A tyrosine, set in a short loop between helices, marks the site studied here on ATP synthase subunit delta from Sulfoacidibacillus. Around it lies a largely nonpolar surface with a polar rim, against which a 64-residue minibinder laid two helices.

Target sequence: MLIGAITHRYTGGLYAAAQAADVIEPVDAGLREIAQAIDAYPSFKLLLEHPVLTPDVKMQVVRNVFGDSLPTLLQNFIHLLFVRHRSEYLRAIYESYHQMADEAQGRIEVQVESARVFDEEQLLSLREQLAKALQKEVQATVEVRPELIAGYRVHVGNRIIDATVRGALTQFSHKLLVNQAAKEGTF

Starting binder: DEEEEEEEQKELLDEFLKKLSEELKKKLGGNKKKQIKILADGIAAFLKAKNPEEMKKIFKKFLQ

This is the structural model for those sequences.
Amino acid sequence: MLIGAITHRYTGGLYAAAQAADVIEPVDAGLREIAQAIDAYPSFKLLLEHPVLTPDVKMQVVRNVFGDSLPTLLQNFIHLLFVRHRSEYLRAIYESYHQMADEAQGRIEVQVESARVFDEEQLLSLREQLAKALQKEVQATVEVRPELIAGYRVHVGNRIIDATVRGALTQFSHKLLVNQAAKEGTF
Amino acid sequence: DEEEEEEEQKELLDEFLKKLSEELKKKLGGNKKKQIKILADGIAAFLKAKNPEEMKKIFKKFLQ
Repeated sequence: MLIGAITHRYTGGLYAAAQAADVIEPVDAGLREIAQAIDAYPSFKLLLEHPVLTPDVKMQVVRNVFGDSLPTLLQNFIHLLFVRHRSEYLRAIYESYHQMADEAQGRIEVQVESARVFDEEQLLSLREQLAKALQKEVQATVEVRPELIAGYRVHVGNRIIDATVRGALTQFSHKLLVNQAAKEGTF
Repeated sequence: DEEEEEEEQKELLDEFLKKLSEELKKKLGGNKKKQIKILADGIAAFLKAKNPEEMKKIFKKFLQ
């Protein structure tokens, strides 16, 4: 939140313009590539933030490296950041923009805890079931937790959906006990 | 003299990165990671330079 007001203002403007031009996802992808480069290469971060380099040279470097992956709208926005000496906010702007893009596109991230690794068919099936239930496009990450015995547990924000063996065994035990009671009652 | 040398250093830094970036696009246009690494190495070397003459030597080294 320390840089929240400046980040919010620039991100809001960029997002509104991207929405109007129907380039929300290309701008998100371009920002991601730049943010990844900044994270991986400290001297590249210093280049973009260097107080003496002219905005045009900085922008030429950005265009030469990232080229076709940068929509014109994003290029103009980055150039504006260089002109205003706000390059240090690029990483925060990406994070804020990406969150807005996810929310507006109806995407939701879920964390899956599973007793065993999911193969590709199992993951696709789970994603489709969750997408139908949540009525959103689901991005799932899977963490293996052997203590679950079998099945999986899905975290959606603060909610938990439990489809582990513990839950299934409880259901089977209840079903077996009811069946046994019914059989005994016929005496 | 400090002000003149500082201004020359600024101009050399701009010119260095402009030319290096153009050459890397020509030679490595499909290799984003390698372009960024070489740019990072070049700026790091340039920041160690103590005067414009040393900067000019680095300029020639990276563009050959």

All structures and binding outcomes below were predicted by computation, and none was measured. Every mutation was made in the binder and judged against the parent sequence, meaning the best design up to that point.

## Trial 1: position 44

With p.Ala44Phe, predicted binding came out far weaker than for the parent sequence. The alanine, in the binder's second helix, had only grazed target Ser43, and the variant could not be placed reliably. Perhaps that narrow gap had no room for a ring. The mutation was dropped.

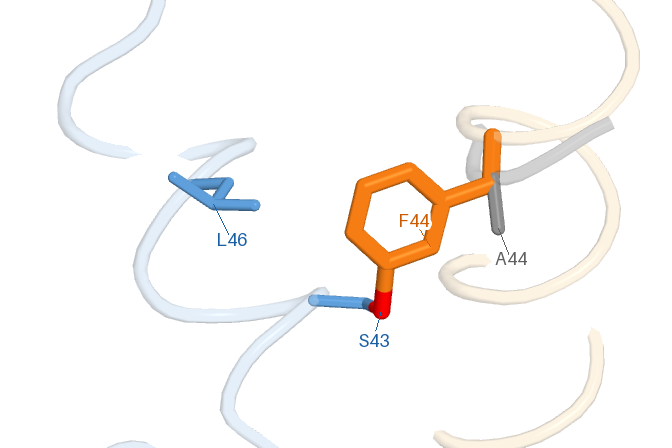
Binder p.Ala44Phe beside target Ser43 and Leu46, with the old side chain gray, the new one orange and target residues blue. These views use one predicted model apiece and draw its polar contacts as dashes; the text counts only contacts that most of the models share.

## Trial 2: positions 13, 14 and 33

Combining p.Leu13Asp, p.Asp14Glu and p.Lys33Arg sharply decreased predicted affinity. In the first helix, Leu13 had rested against target His50 and Leu53, while Asp14 hydrogen-bonded to the backbone of target Thr54. Lys33, in the second, had skimmed target Tyr41. No dependable complex emerged, and all three were discarded. Burying a carboxylate in place of leucine was a plausible cost, though not one tested alone.

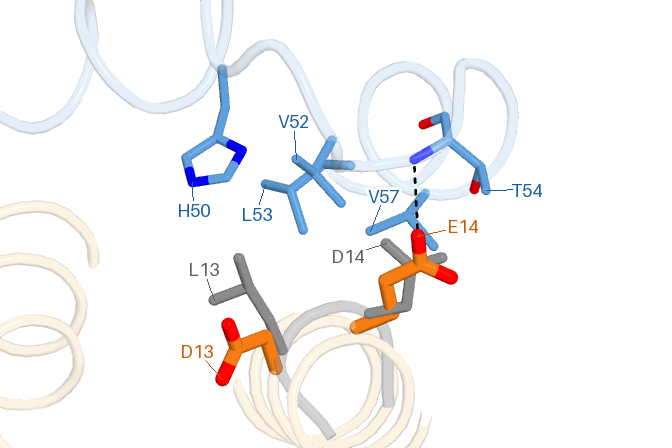
Binder p.Leu13Asp and p.Asp14Glu near target His50, Val52, Leu53, Thr54 and Val57.

## Trial 3: position 10

With p.Lys10Arg, the modelled complex seemed just as tightly bound. Both long, basic side chains leaned on target Val52, suggesting that either aliphatic stem would serve. Lysine was retained.

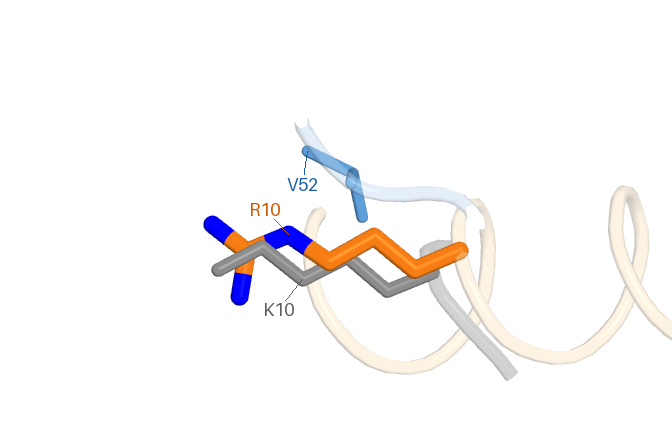
Binder p.Lys10Arg beside target Val52.

## Trial 4: position 32

With p.Lys32Arg installed, the design was predicted to be an equivalent binder. Arginine preserved the lysine's salt bridge to target Glu33 and its contact with Val65 and Phe66. It added a hydrogen bond to the target's Val65 backbone without evident benefit, and the parent sequence stood.

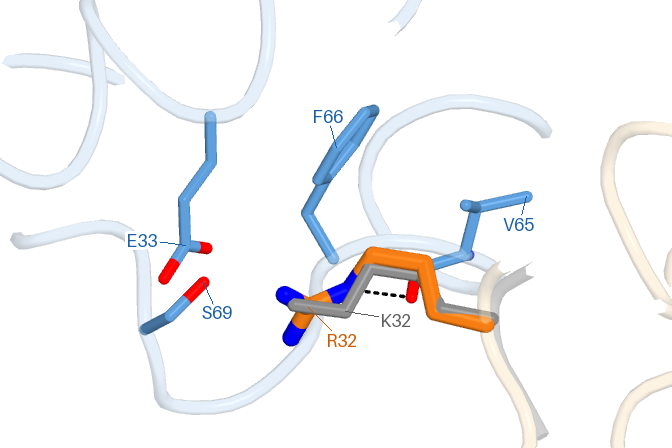
Binder p.Lys32Arg among target Glu33, Val65, Phe66 and Ser69.

## Trial 5: position 36

By the model's reckoning, the p.Ile36Val variant was a much stronger binder than the parent sequence. Isoleucine had touched target Tyr41, Phe44, Val65 and Phe66. Valine, one carbon smaller, kept the first two, released the others and met target Ala37. Binder Leu39 and Ala40 now reached target Phe44 as well, suggesting that the smaller side chain let the second helix settle closer. This variant became the parent sequence.

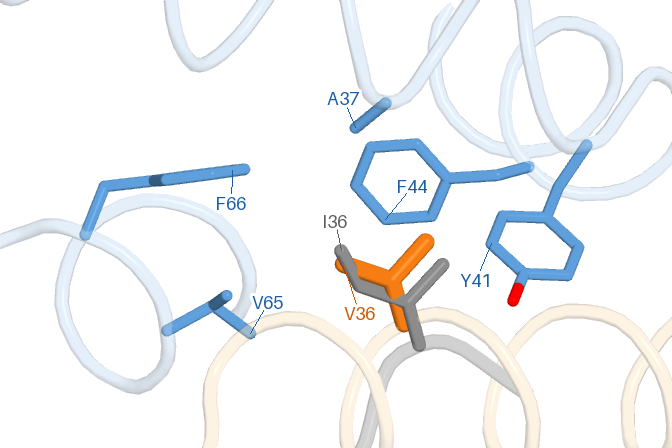
Binder p.Ile36Val among target Ala37, Tyr41, Phe44, Val65 and Phe66.

## Trial 6: positions 14 and 36

With p.Asp14Met and p.Val36Ile, computed binding came out far weaker. Methionine lay against target Leu53, Thr54 and Val57 but gave up the aspartate's backbone hydrogen bond. Isoleucine regained target Val65 and Phe66, while binder Leu39 and Ala40 lost target Phe44. This mirrored the preceding trial, although methionine may have shared the blame. Neither was kept.

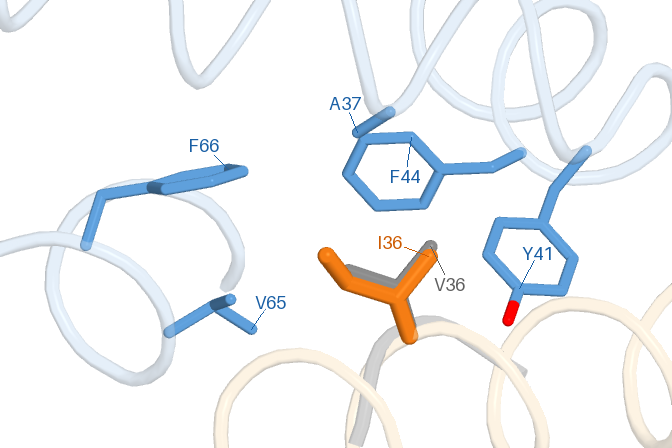
Binder p.Val36Ile among target Ala37, Tyr41, Phe44, Val65 and Phe66.

## Trial 7: positions 10, 13 and 21

The variant bearing p.Lys10Glu, p.Leu13Gly and p.Ser21Thr had greatly decreased predicted affinity. Lys10 and Leu13 had covered target Val52 and Leu53, and Ser21 had touched target Val61 while hydrogen-bonding to Asn64. The new binding geometry was too uncertain to interpret. Glycine removes a nonpolar side chain and tends to loosen helices, but any of the three could have contributed. All were dropped.

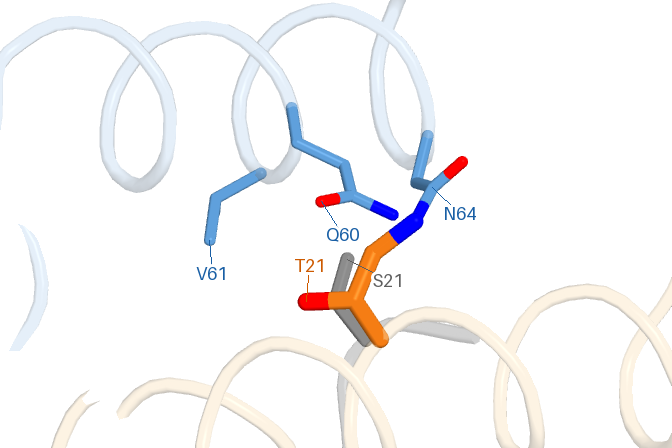
Binder p.Ser21Thr near target Gln60, Val61 and Asn64.

## Trial 8: positions 14, 33 and 40

With p.Asp14Gln, p.Lys33Tyr and p.Ala40Thr, the modelled complex seemed more loosely bound. Glutamine hydrogen-bonded to the backbone of target Val52 as well as Thr54, and tyrosine met target Ala37 and Tyr41. Threonine, however, kept only target Ser43, losing the alanine's contact with Tyr41 and Phe44. Binder Val36 also left target Ala37, and hydrogen bonds to target Gln60 and Ser69 disappeared. Added bulk may have lifted the second helix. The parent sequence was unchanged.

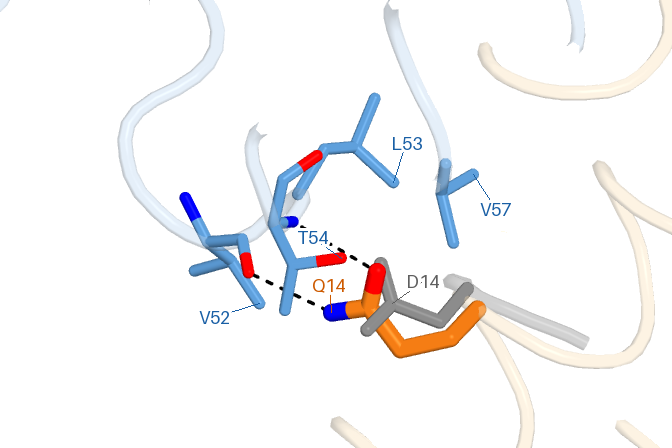
Binder p.Asp14Gln beside target Val52, Leu53, Thr54 and Val57.

## Trial 9: positions 22 and 35

With p.Glu22Arg and p.Gln35Glu installed, the design was expected to be a markedly inferior binder. Glu22 had hydrogen-bonded to target Gln60, and Gln35 had lain against target Val65. Reversing one charge and placing another beside a nonpolar residue might each have been costly, but no trustworthy structure was available to distinguish them. Both were rejected.

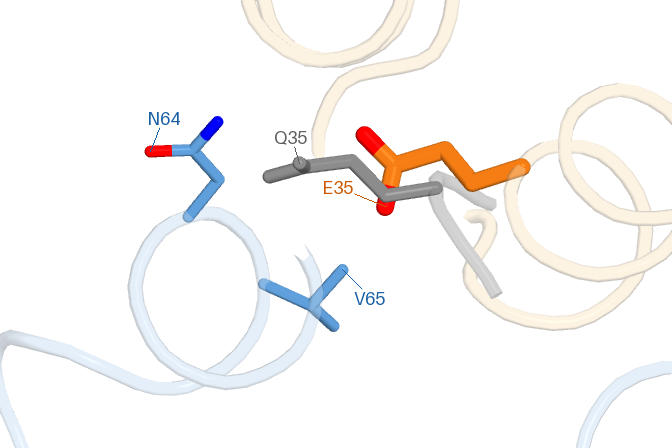
Binder p.Gln35Glu near target Asn64 and Val65.

## Trial 10: positions 9 and 43

The model rated the variant with p.Gln9Met and p.Ile43Phe a stronger binder than the parent sequence. Position 9 made no lasting target contact before or after. Ile43 had touched target Ser43 and Leu47, whereas phenylalanine spread across target Leu46, Leu47, His50 and Leu53. That broad, mostly nonpolar patch plausibly suited a ring, although the pairing left the credit uncertain. Both mutations were carried forward.

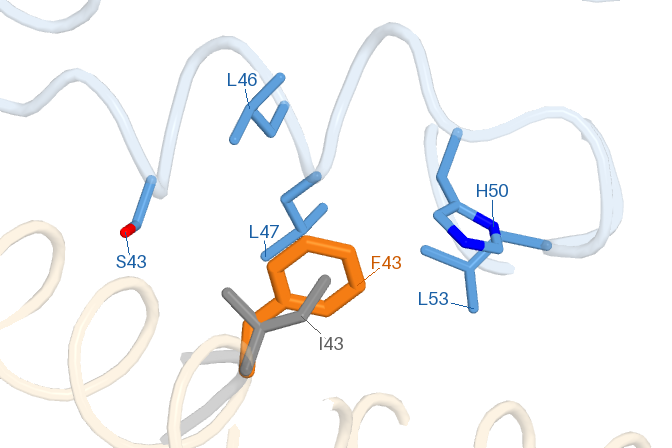
Binder p.Ile43Phe among target Ser43, Leu46, Leu47, His50 and Leu53.

## Trial 11: positions 17, 35 and 39

With p.Leu17Gln, p.Gln35Glu and p.Leu39Gln, predicted binding came out much weaker. Leu17 had nestled against target Leu47 and Leu53, Gln35 against target Val65, and Leu39 lightly against several nonpolar target residues. The variant found no convincing placement, possibly because polar groups shed water at a cost that such surfaces cannot repay. None was retained.

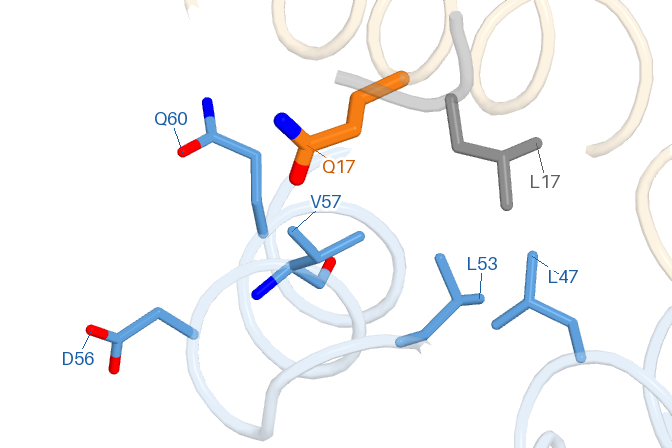
Binder p.Leu17Gln near target Leu47, Leu53, Val57 and Gln60.

## Trial 12: positions 33, 40 and 47

Together, p.Lys33Pro, p.Ala40Leu and p.Leu47Phe steeply decreased computed affinity. The original residues had contacted, respectively, target Tyr41, the Ser43 and Phe44 pair, and His50. The new arrangement remained unresolved. Proline might have distorted the second helix, or the larger side chains crowded the interface. The set was discarded.

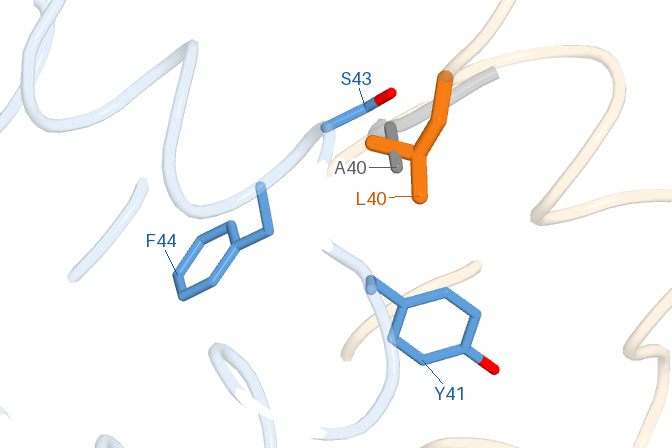
Binder p.Ala40Leu near target Tyr41, Ser43 and Phe44.

## Trial 13: positions 14, 25 and 47

With p.Asp14Asn, p.Lys25Leu and p.Leu47Ile, the modelled complex seemed more tightly bound. Asparagine, whose amide can donate as well as accept hydrogen bonds, engaged the backbone of target Val52 in addition to Thr54 and stayed against Val57. Leu25 touched target Asn64 as lysine had, while Ile47 eased away from target His50. Binder Leu13 also gained target Val52. The backbone bonding was an attractive explanation, but Gln14 had made similar bonds in a variant that fared worse, and no mutation was isolated. All three entered the parent sequence.

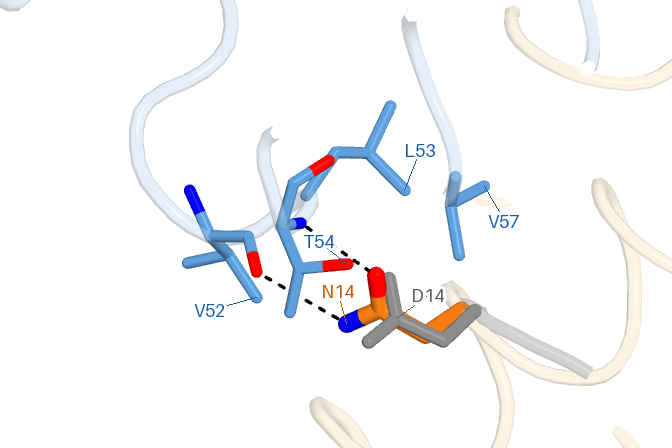
Binder p.Asp14Asn beside target Val52, Leu53, Thr54 and Val57.

## Trial 14: position 43

With p.Phe43Leu installed, the design was predicted to be an inferior binder. Leucine held target Leu46 and Leu47 but fell short of His50 and Leu53. This single change supported the inference that the ring's reach mattered, and phenylalanine stayed.

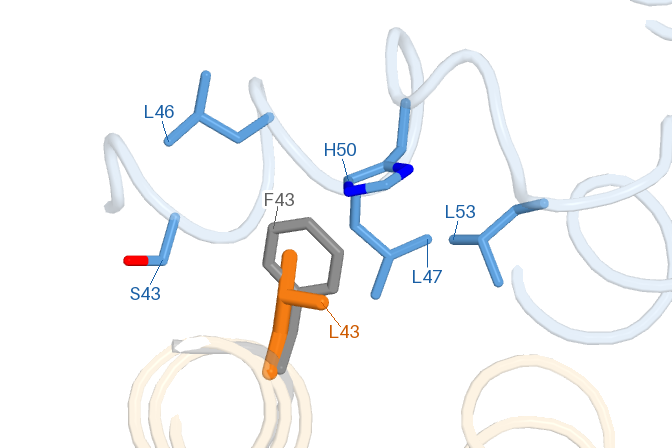
Binder p.Phe43Leu among target Leu46, Leu47, His50 and Leu53.

## Trial 15: positions 14, 36 and 40

By the model's estimate, p.Asn14Gln, p.Val36Ile and p.Ala40Phe made a far weaker binder. Glutamine kept hydrogen bonds to target Val52 and Thr54 but left Val57. Isoleucine traded target Ala37 and Phe44 for Val65 and Phe66. Phe40 added target Tyr41, yet binder Phe43 lost target Leu53. The enlarged side chains may collectively have wedged the partners apart, and none was kept.

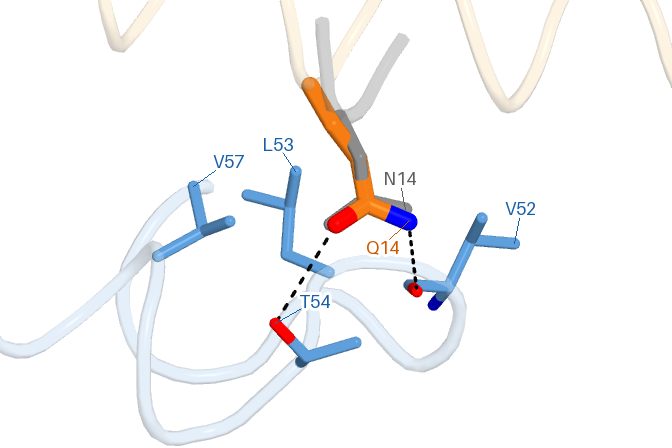
Binder p.Asn14Gln beside target Val52, Leu53, Thr54 and Val57.

## Trial 16: position 33

With p.Lys33Met, predicted binding came out about equal to that of the parent sequence. Methionine lay against target Ala37 and Tyr41, where lysine had only brushed the tyrosine. Neighbouring binder Lys32 lost target Phe66, perhaps offsetting the gain. The mutation was not adopted.

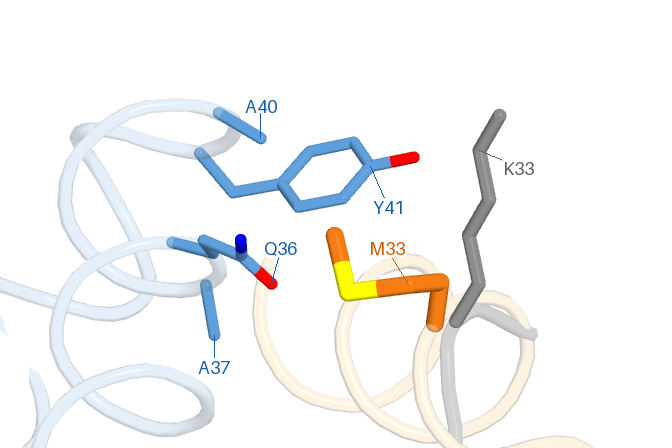
Binder p.Lys33Met near target Gln36, Ala37, Ala40 and Tyr41.

## Trial 17: positions 13, 18 and 64

The variant with p.Leu13Phe, p.Lys18Val and p.Gln64Asn roughly matched the parent sequence in computed affinity. Phe13 added target His50 to the leucine's Val52 and Leu53. Val18 met target Val57, but hydrogen bonds from binder positions 18 and 22 to target Gln60 vanished. Binder position 64 stayed clear of the interface. Gains and losses may have cancelled, and the parent sequence remained.

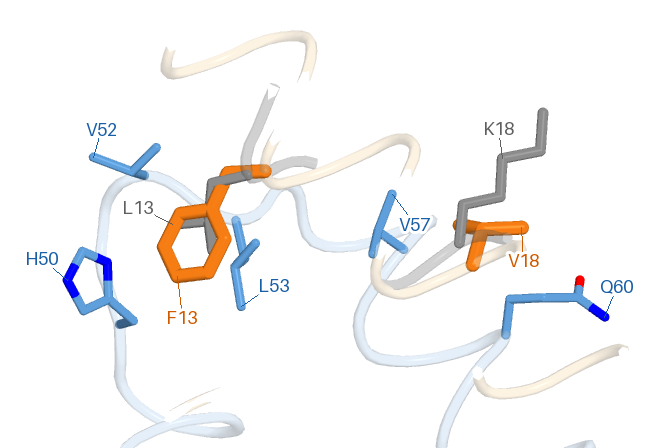
Binder p.Leu13Phe and p.Lys18Val near target His50, Val52, Leu53, Val57 and Gln60.

## The resulting design

The best design came from trial 13 and carried p.Gln9Met, p.Asp14Asn, p.Lys25Leu, p.Ile36Val, p.Ile43Phe and p.Leu47Ile. Its interface was modelled with confidence, and its predicted binding was far stronger than at the start.

Final binder: DEEEEEEEMKELLNEFLKKLSEELLKKLGGNKKKQVKILADGFAAFIKAKNPEEMKKIFKKFLQ

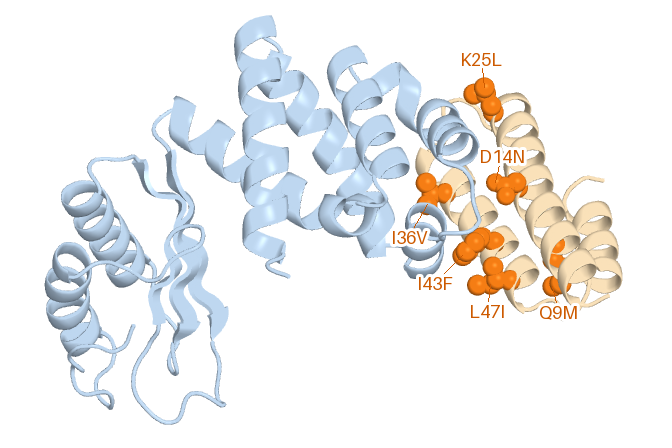
The final complex, with the target pale blue, the binder pale orange and side chains differing from the start as orange spheres.

## What the target favored

The predictions favored side chains sized to their surroundings. The clearest preferences were a compact valine at binder position 36, against target Ala37, Tyr41 and Phe44, and an aromatic ring at position 43, spanning target Leu46, Leu47, His50 and Leu53. Alanine was preferred at binder position 44 and probably at 40, although larger residues there were tried only in combination.

Less directly, the predictions favored nonpolar residues at binder positions 13 and 17, over target Leu53, and a short polar side chain at 14 to bond with the backbone of target Val52 and Thr54. At the rim, lysine or arginine at binder position 32 paired with target Glu33, while binder Ser21 and Glu22 bonded to target Asn64 and Gln60. Extra contacts alone were no assurance of better predicted binding. The changes to avoid were added bulk where the second helix approached closely and, more tentatively, polar or charged groups against nonpolar surfaces and glycine or proline within the helices.